The target was a DUF1840 domain-containing protein from Vibrio mytili, possibly a single domain of it. Its site spanned helices and neighbouring loops, and the binder was a nanobody of 116 residues.

Target sequence: MLITFRCKAYANVMMFGDVALHMLQLMGVSQTVPSSISPTEAATALSNLKAAIEQEKARAQDEDKQDEDNDDEWAPTPVSLSSRAIPLIELLSAAVADDCDVMWDSN

Starting nanobody: EVQLQASGGGLVQAGGSLRLSCAASRSISRLLVMGWYRQAPGKQRELVASILSTGYLNYPDSVKGRFAISRDNAENTVYLQMNSLKPEDTAVYYCNTYDSYGKQFWGQGTQVTVSS

Modelled complex:
């Protein structure tokens, strides 16, 4: 399942459903699909998501066992949560700056 | 890897209260989010409470005002206080978290049964 985040002030941001639901949880908003938030709610979501990214960075500096990644299991190299969040942070920032709603749906 | 164990379920009369506990195998102080979910037979699992590491709380309307999530970092435990229970709250309750790569970890569930 693919989730698309939309706002008039920014290009669409697409994520796999599990990643998108995790982002919605970190944003502190509804996990309902489809749904939307106002510019005020987008500002809160942005603040929550930025705080989560900051704490992930601090956690990664102190955490050795997560870096083992189960010894090169021949899986694709995992992409960190903070790296996946960057386009969504930009979309939320643009929505706040231009006072636009943010919506998400599944294709 | 985080191992989670939910407990505290049981049979309770409508209008009653229960407190669920979720014990973690590692320190919870660094987890970005902890959540409580429930699943009734034949239904999809749904979020009933979450707490961010900043203390920000999120509840769906169906439980808002009745359920309260909290955490105790010293005991590595997250709690769900459930008040004013209704038969519709009958479900298996699970706790979860995520690692830095977005992988979910689920605890074993605890049954809550609310009789009329």
């Amino acid at each position: 399942m693919l989730i698309t985040f939309r706002c008039k002030a920014y290009a669409n941001v697409m994520m796999f459903g599990d990643v998108a639901l995790h982002m919605l949880q970190l944003m502190g908003v509804s996990q309902t699909v489809p749904s939307s938030i106002s510019p005020t709610e987008a500002a809160t979501a942005l603040s929550n998501l930025k705080a989560a990214i900051e704490q992930e960075k601090a956690r990664a500096q102190d955490e050795d066992k997560q870096d083992e990644d189960n010894d090169d299991e021949w899986a694709p190299t995992p992409v960190s949560l903070s790296s996946r969040a960057i386009p969504l942070i930009e979309l939320l920032s643009a929505a706040v700056a231009d006072d636009c709603d943010v919506m998400w749906d599944s294709n | 890897e985080v191992q989670l164990q939910a407990s505290g379920g049981g049979l309770v009369q409508a209008g009653g209260s229960l407190r669920l506990s979720c014990a973690a195998s590692r320190s919870i102080s660094r987890l970005l989010v902890m959540g409580w979910y429930r699943q009734a037979p034949g239904k999809q699992r749904e979020l009933v409470a979450s707490i961010l590491s900043t203390g920000y709380l999120n509840y769906p309307d169906s439980v808002k005002g009745r359920f309260a999530i909290s955490r105790d970092n010293a005991e590595n435990t997250v709690y769900l206080q459930m008040n004013s229970l209704k038969p519709e709250d009958t479900a298996v309750y699970y706790c979860n978290t995520y690692d830095s790569y977005g992988k979910q970890f689920w605890g074993q569930g605890t049954q809550v049964t609310v009789s009329s």

Residues are numbered sequentially along each chain, without an antibody numbering scheme. All structures and outcomes here came from computer prediction, and real binding may differ.

At the start, the nanobody's CDR1 lay against target Q25, L26 and the stretch from Q55 to D62. CDR2 covered L26, G28 and N48, while CDR3 reached H22, Q25 and the region from P78 to R84. In each round a script made swaps in the template, meaning the best design so far. Swapped residues always belong to the binder, and the residues they touch belong to the target.

Round 1 combined L32V in CDR1 with N96T in CDR3. L32 had packed on Q55 and E56, and N96 had grazed Q25. The variant's predicted grip on the target was far looser than before, and the starting design remained the template. No reliable placement on the target emerged. The shorter valine may have fallen short of the helix, though either swap could have been responsible.

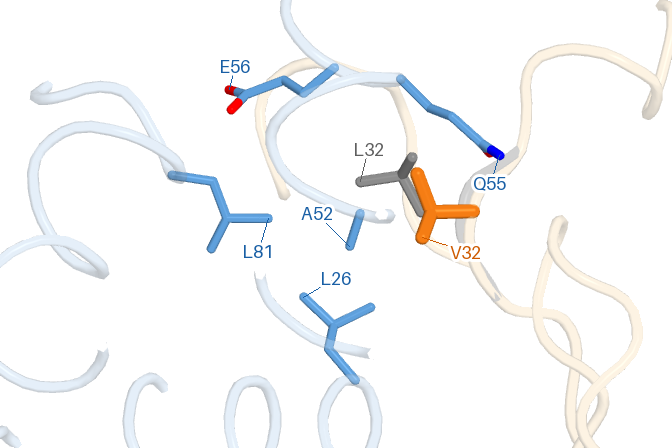
L32V near target L26, Q55 and E56, with the old side chain gray, the new one orange and target residues blue. These views use one predicted model apiece and draw its polar contacts as dashes; the text follows the consensus of the predictions, so the two can differ.

Round 2 tried V33Q in CDR1 and S100K in CDR3. V33 had rested on Q25 and L26, while S100 had hydrogen-bonded to R59 and paired backbones with L81. Predicted affinity probably sank far below the template's, and the pair was dropped. The binding geometry was uncertain. Lysine would bring a positive charge toward R59, and glutamine may have been too long for the space valine filled.

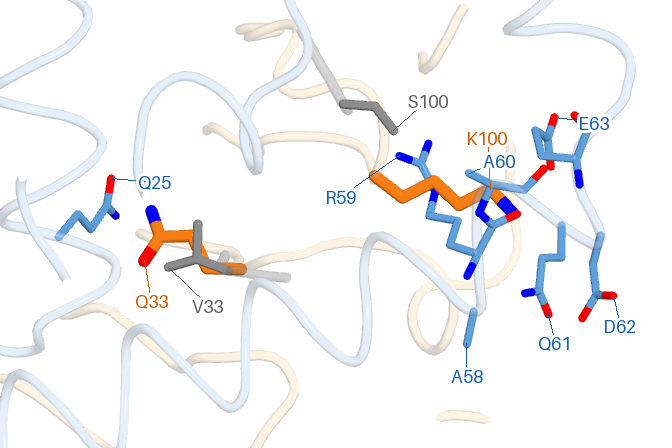
S100K and V33Q with target Q25, R59, D62 and E63.

Round 3 made R30S in CDR1 and Y98Q in CDR3. R30 had lain against R59 and formed a salt bridge with D62, and Y98 had packed on H22 and Q25. With these swaps, predicted binding weakened sharply, so neither was kept. The model found no convincing complex. Losing a charge pair and a broad aromatic face together plausibly removed too much of the interface.

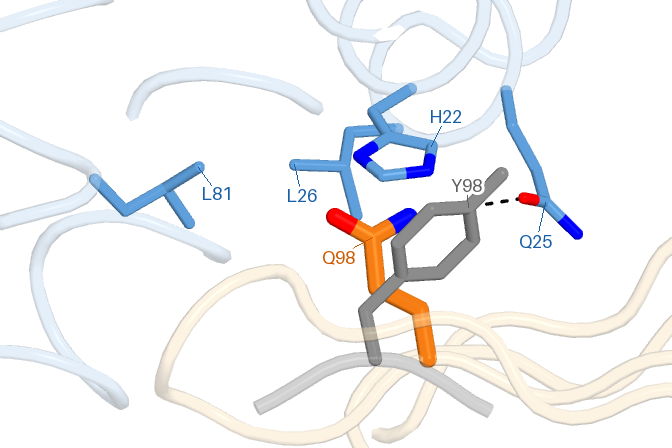
Y98Q with target H22, Q25, L26 and L81.

Round 4 paired L32G and M34V, both in CDR1. L32 had leaned on Q55 and E56, whereas M34 had only brushed Q25. Owing to the pair, the modelled complex weakened, and the template stood. New contacts could not be assigned with confidence. Glycine offers no side chain for packing and makes a loop more flexible, either of which could have hurt.

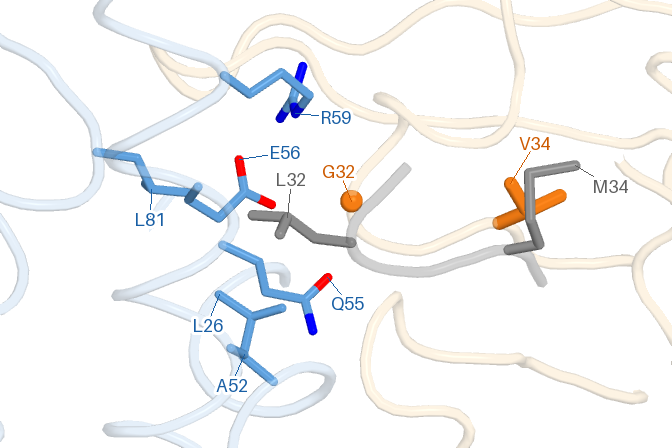
L32G and M34V with target L26, Q55, E56 and R59.

Round 5 changed CDR2 with S50R and L52P. S50 had sat at the edge of Q25, and L52 had packed on L26 and N48. The swaps seemed to diminish predicted affinity greatly and were discarded. The variant had no dependable pose. Arginine may have crowded a spot suited to serine, while proline, which constrains the backbone and lacks an amide hydrogen, may have distorted the loop.

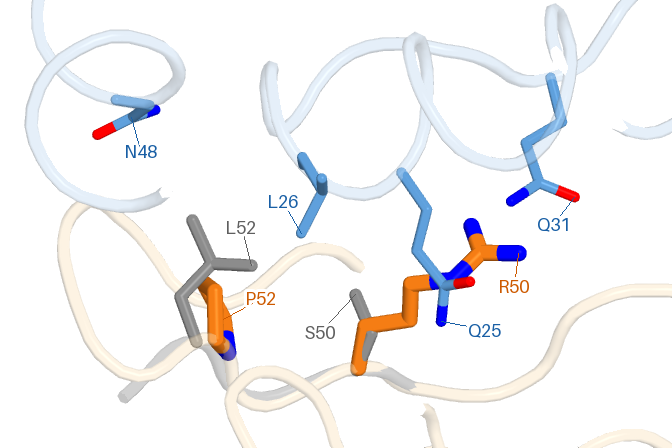
S50R and L52P with target Q25, L26, Q31 and N48.

Round 6 introduced M34T and L52M. M34 had made slight contact with Q25, and L52 had covered L26 and N48. With both made, the nanobody was expected to bind much worse, and the template was unchanged. Its placement was unresolved. Methionine keeps leucine's hydrophobic character, so either exact shape mattered at 52 or threonine at 34 disturbed the support for CDR1.

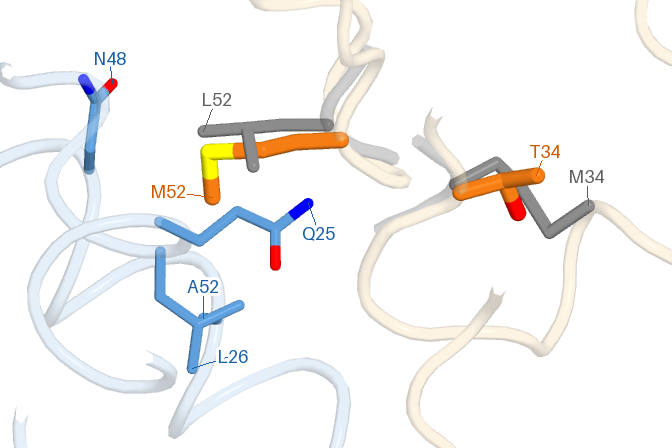
L52M and M34T with target Q25, L26, N48 and A52.

Round 7 tested G35A in CDR1 and N58S in CDR2. G35 had scarcely reached Q25, while N58 had packed on G28 and hydrogen-bonded to the V29 backbone. The computed grip was looser than before, and both swaps were set aside. No trustworthy pose was available to explain it. Serine may have been too small to cover the target loop, or the added methyl at 35 may have lacked room.

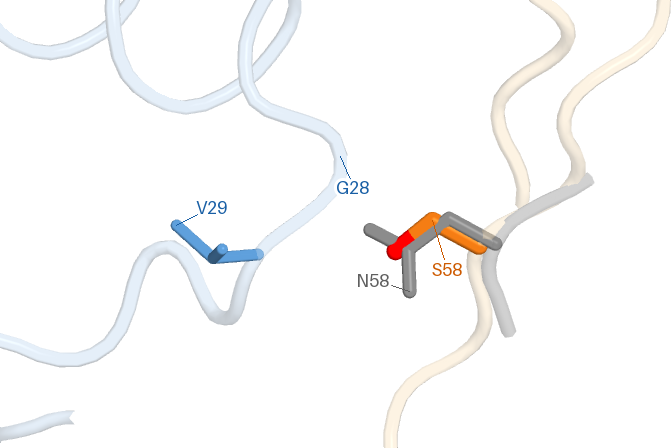
N58S with target G28 and V29.

Round 8 brought in V33T and Y98F. V33 had packed on Q25 and L26, and Y98 on H22 and Q25. Predicted affinity probably rose far above the template's, and this variant became the new template. T33 kept valine's packing and added a hydrogen bond to Q25, while F98 kept tyrosine's contacts and also reached L21. Binder S50 and N96 engaged Q25 too, although R30 lost its salt bridge and L32 left Q55.

Both swaps nearly preserved shape while changing polarity. A hydroxyl gained beside the Q25 amide and a plain ring beside L21 probably suited this helix better, but their shares could not be separated.

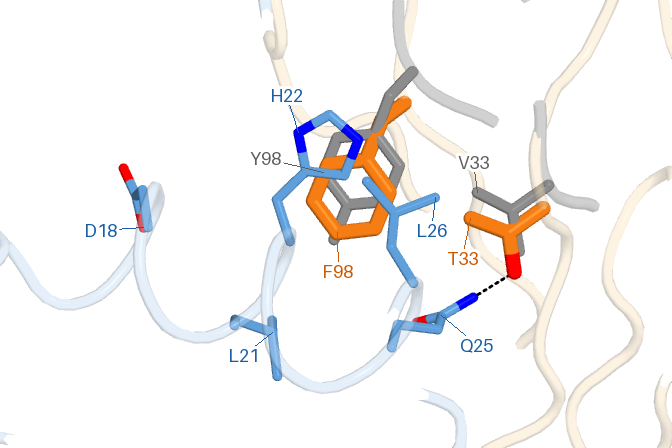
Y98F and V33T with target L21, H22, Q25 and L26.

Round 9 applied L32I and S100N. In the new template, L32 had packed on L26, and S100 had only skimmed E56 and R84. With these swaps, modelled binding weakened greatly, and they were not carried forward. The complex could not be placed reliably. Isoleucine branches closer to the backbone than leucine, and asparagine is bulkier than serine, so either might have upset a loop's fit.

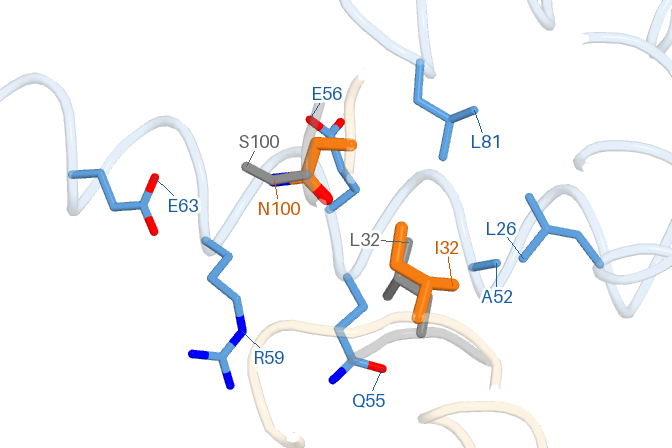
L32I and S100N with target L26, E56, R59 and L81.

Round 10 combined T33W with Y56V in CDR2. T33 had hydrogen-bonded to Q25 and packed on Q25 and L26, while Y56 had spread over G28, T44 and N48. Owing to these swaps, the predicted complex weakened, and the template stayed. The nanobody shifted, with W33 packing only on Q25 and V56 just brushing N48. Binder Y37 gained a hydrogen bond to Q31, but N58 lost its bond to V29. Extra bulk at 33 and lost coverage at 56 probably outweighed the new contacts.

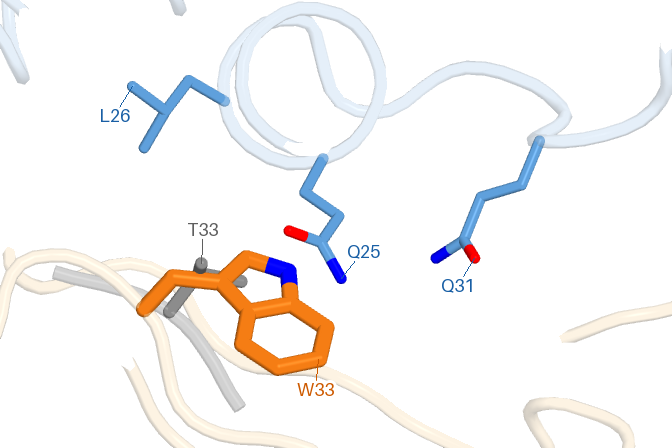
T33W with target Q25, L26 and Q31.

Round 11 made Y56I and, in CDR3, Y101S. Y56 had covered G28, T44 and N48, and Y101 had packed on P78 with a backbone hydrogen bond to R84. The pair seemed to cut expected affinity severely and was rejected. No credible pose resulted. Aromatic rings pack well on glycine and proline, and giving up both rings probably cost that flat contact surface.

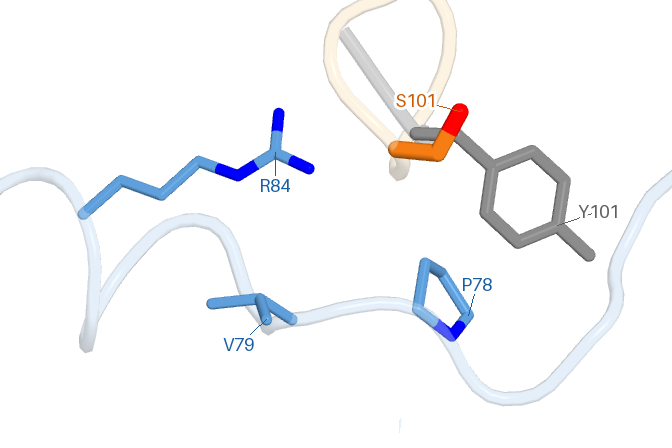
Y101S with target P78, V79 and R84.

Round 12 tried L31T in CDR1 and L52I. L31 had held no steady contact with the target, and L52 had packed on L26 and N48. Once both were made, the nanobody was predicted to bind far worse, leaving the template in place. The geometry was again uncertain. Position 52 may have needed leucine's particular shape, though L31 could have mattered by supporting its own loop.

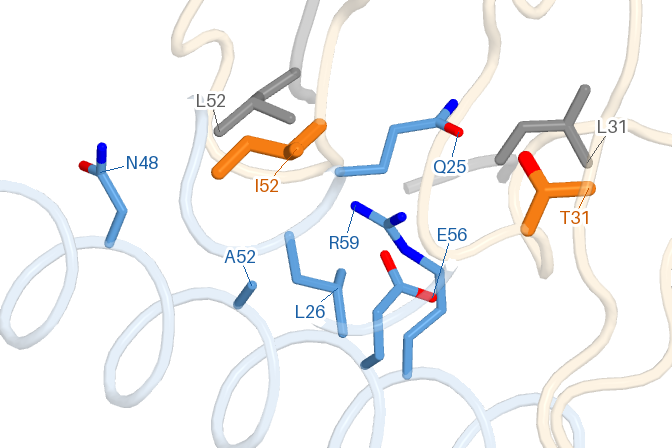
L52I and L31T with target Q25, L26, N48 and A52.

Round 13 paired L32T with S53D in CDR2. L32 had rested on L26, and S53 had hydrogen-bonded to Q55. The predicted grip was about as tight as before, so the template was retained. In a shifted pose, T32 only grazed H22 and D53 formed a salt bridge with R59. Binder T33 moved its hydrogen bond from Q25 to H22, and R30 left the like-charged R59. Better charge pairing may have offset the lost packing.

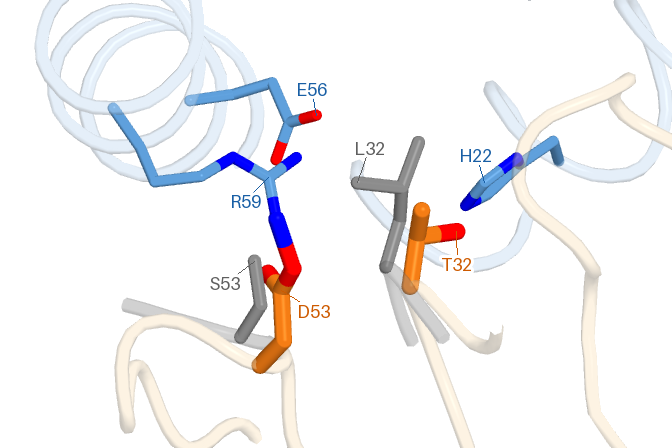
L32T and S53D with target H22, E56 and R59.

Round 14 tested L32M and, in CDR3, D99E. L32 had packed on L26, and D99 had lightly touched H22. Computed affinity probably fell far below the template's, and neither swap was kept. No well-defined complex emerged. Both swaps preserved chemical class while adding length and flexibility, but the contacts did not explain so large a loss.

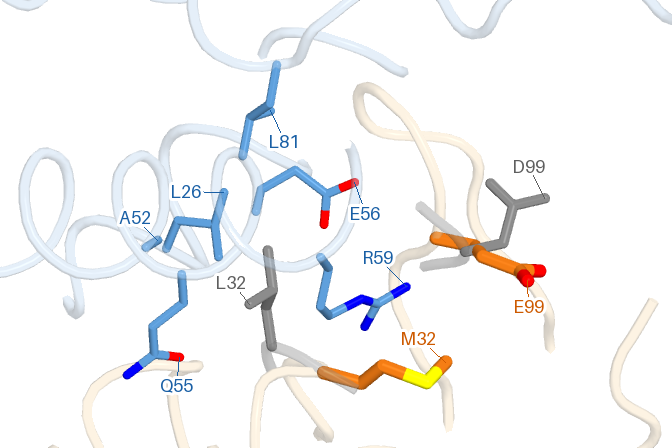
L32M and D99E with target L26, Q55, E56 and R59.

Round 15 introduced L32F and N58L. L32 had lain on L26, while N58 had packed on G28 and V29 and hydrogen-bonded to their backbones. With these swaps, predicted binding improved, and the variant became the template. The pose shifted, with F32 packing on Q55, E56, R59 and L81, and L58 on G28 and N48. Binder T33 switched its hydrogen bond to H22, Y37 met Q25, and R30 moved off R59.

Those last changes had also appeared in round 13 without a net gain, which suggested that the new packing made the difference. A phenyl ring can lie across the carbon stems of long polar side chains, and leucine may have repaid the lost hydrogen bonds with nonpolar contact. Neither swap was tested alone.

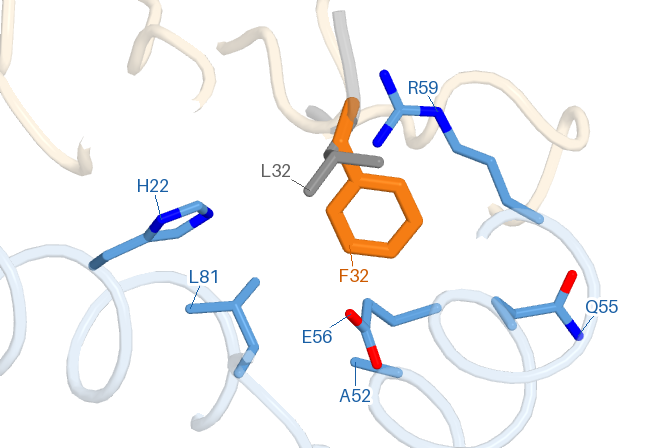
L32F with target Q55, E56, R59 and L81.

Round 16 made L58G and, in CDR3, G102D. L58 had packed on G28 and N48, and G102 had brushed D18, V19 and V79. Owing to the pair, the modelled complex weakened greatly, and the template held. G58 made no steady contact. D102 packed on D18, V19 and H22, hydrogen-bonded to H22 and formed a salt bridge with R84, but binder F32 lost Q55 and T33 lost H22. The lost packing, and perhaps an acid pressed against D18, apparently outweighed the new bonds.

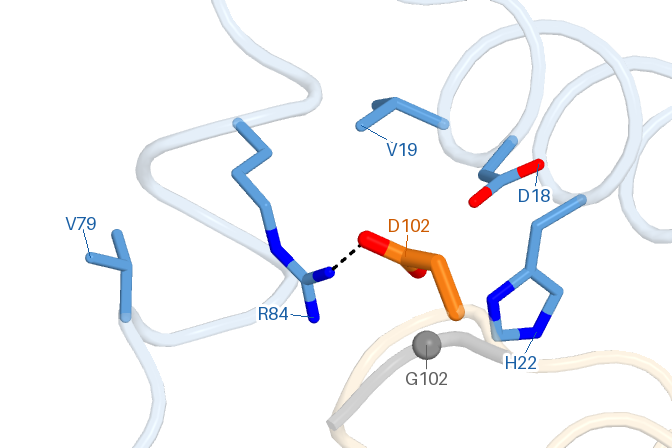
G102D with target D18, V19, H22 and R84.

Round 17 combined F32N and Y101F. F32 had packed on Q55, E56, R59 and L81, and Y101 on P76, T77 and P78. The swaps seemed to diminish predicted affinity and were dropped. F101 kept tyrosine's contacts, whereas N32 packed only on H22. Losing the ring at 32 was therefore the likelier cause, though it was not isolated.

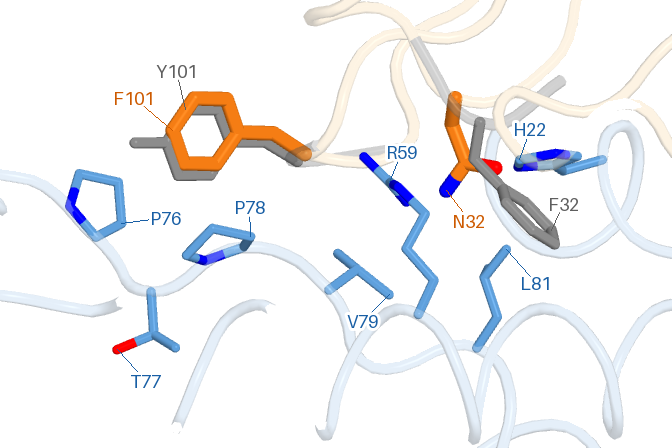
Y101F and F32N with target H22, R59, P76, T77, P78 and L81.

The best design overall came from round 15 and carried L32F, V33T, N58L and Y98F. It was predicted to bind far better than the start, with a confidently modelled interface.

Final nanobody: EVQLQASGGGLVQAGGSLRLSCAASRSISRLFTMGWYRQAPGKQRELVASILSTGYLLYPDSVKGRFAISRDNAENTVYLQMNSLKPEDTAVYYCNTFDSYGKQFWGQGTQVTVSS

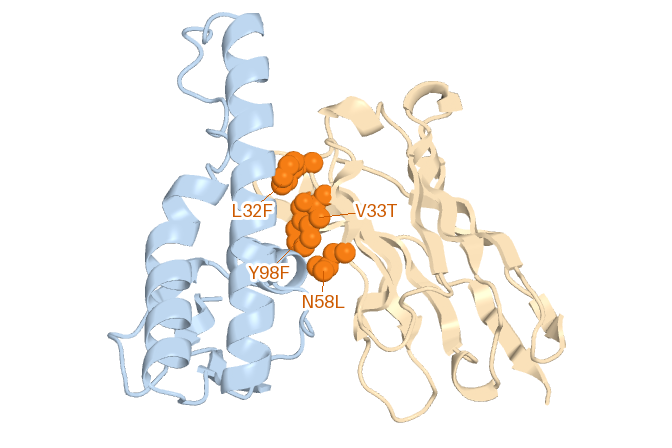
The whole final complex, with the target pale blue, the binder pale orange and side chains that differ from the start as orange spheres.

Against this target, the predictions favored a mixed surface over the helix bearing H22 and Q25. Binder position 33 suited a small hydroxyl side chain and 98 a nonpolar aromatic ring, with Y37, S50 and N96 supplying hydrogen bonds to Q25. They also favored phenylalanine at 32 across target Q55, E56, R59 and L81, and leucine at 58 against G28 and N48. Binder L52 and Y56 were best left packing on the helix around Q55, with an aromatic ring at 101 on the proline-rich loop from P76 to P78.

The predictions disfavored variants with long or bulky residues at 33, larger residues at 100, very small residues at 58, any tested replacement for L52, or loss of the rings at 56, 98 and 101. A new salt bridge was not enough to bring a predicted gain when packing was lost alongside it. Because every swap came with a partner, these preferences remain inferences about individual positions.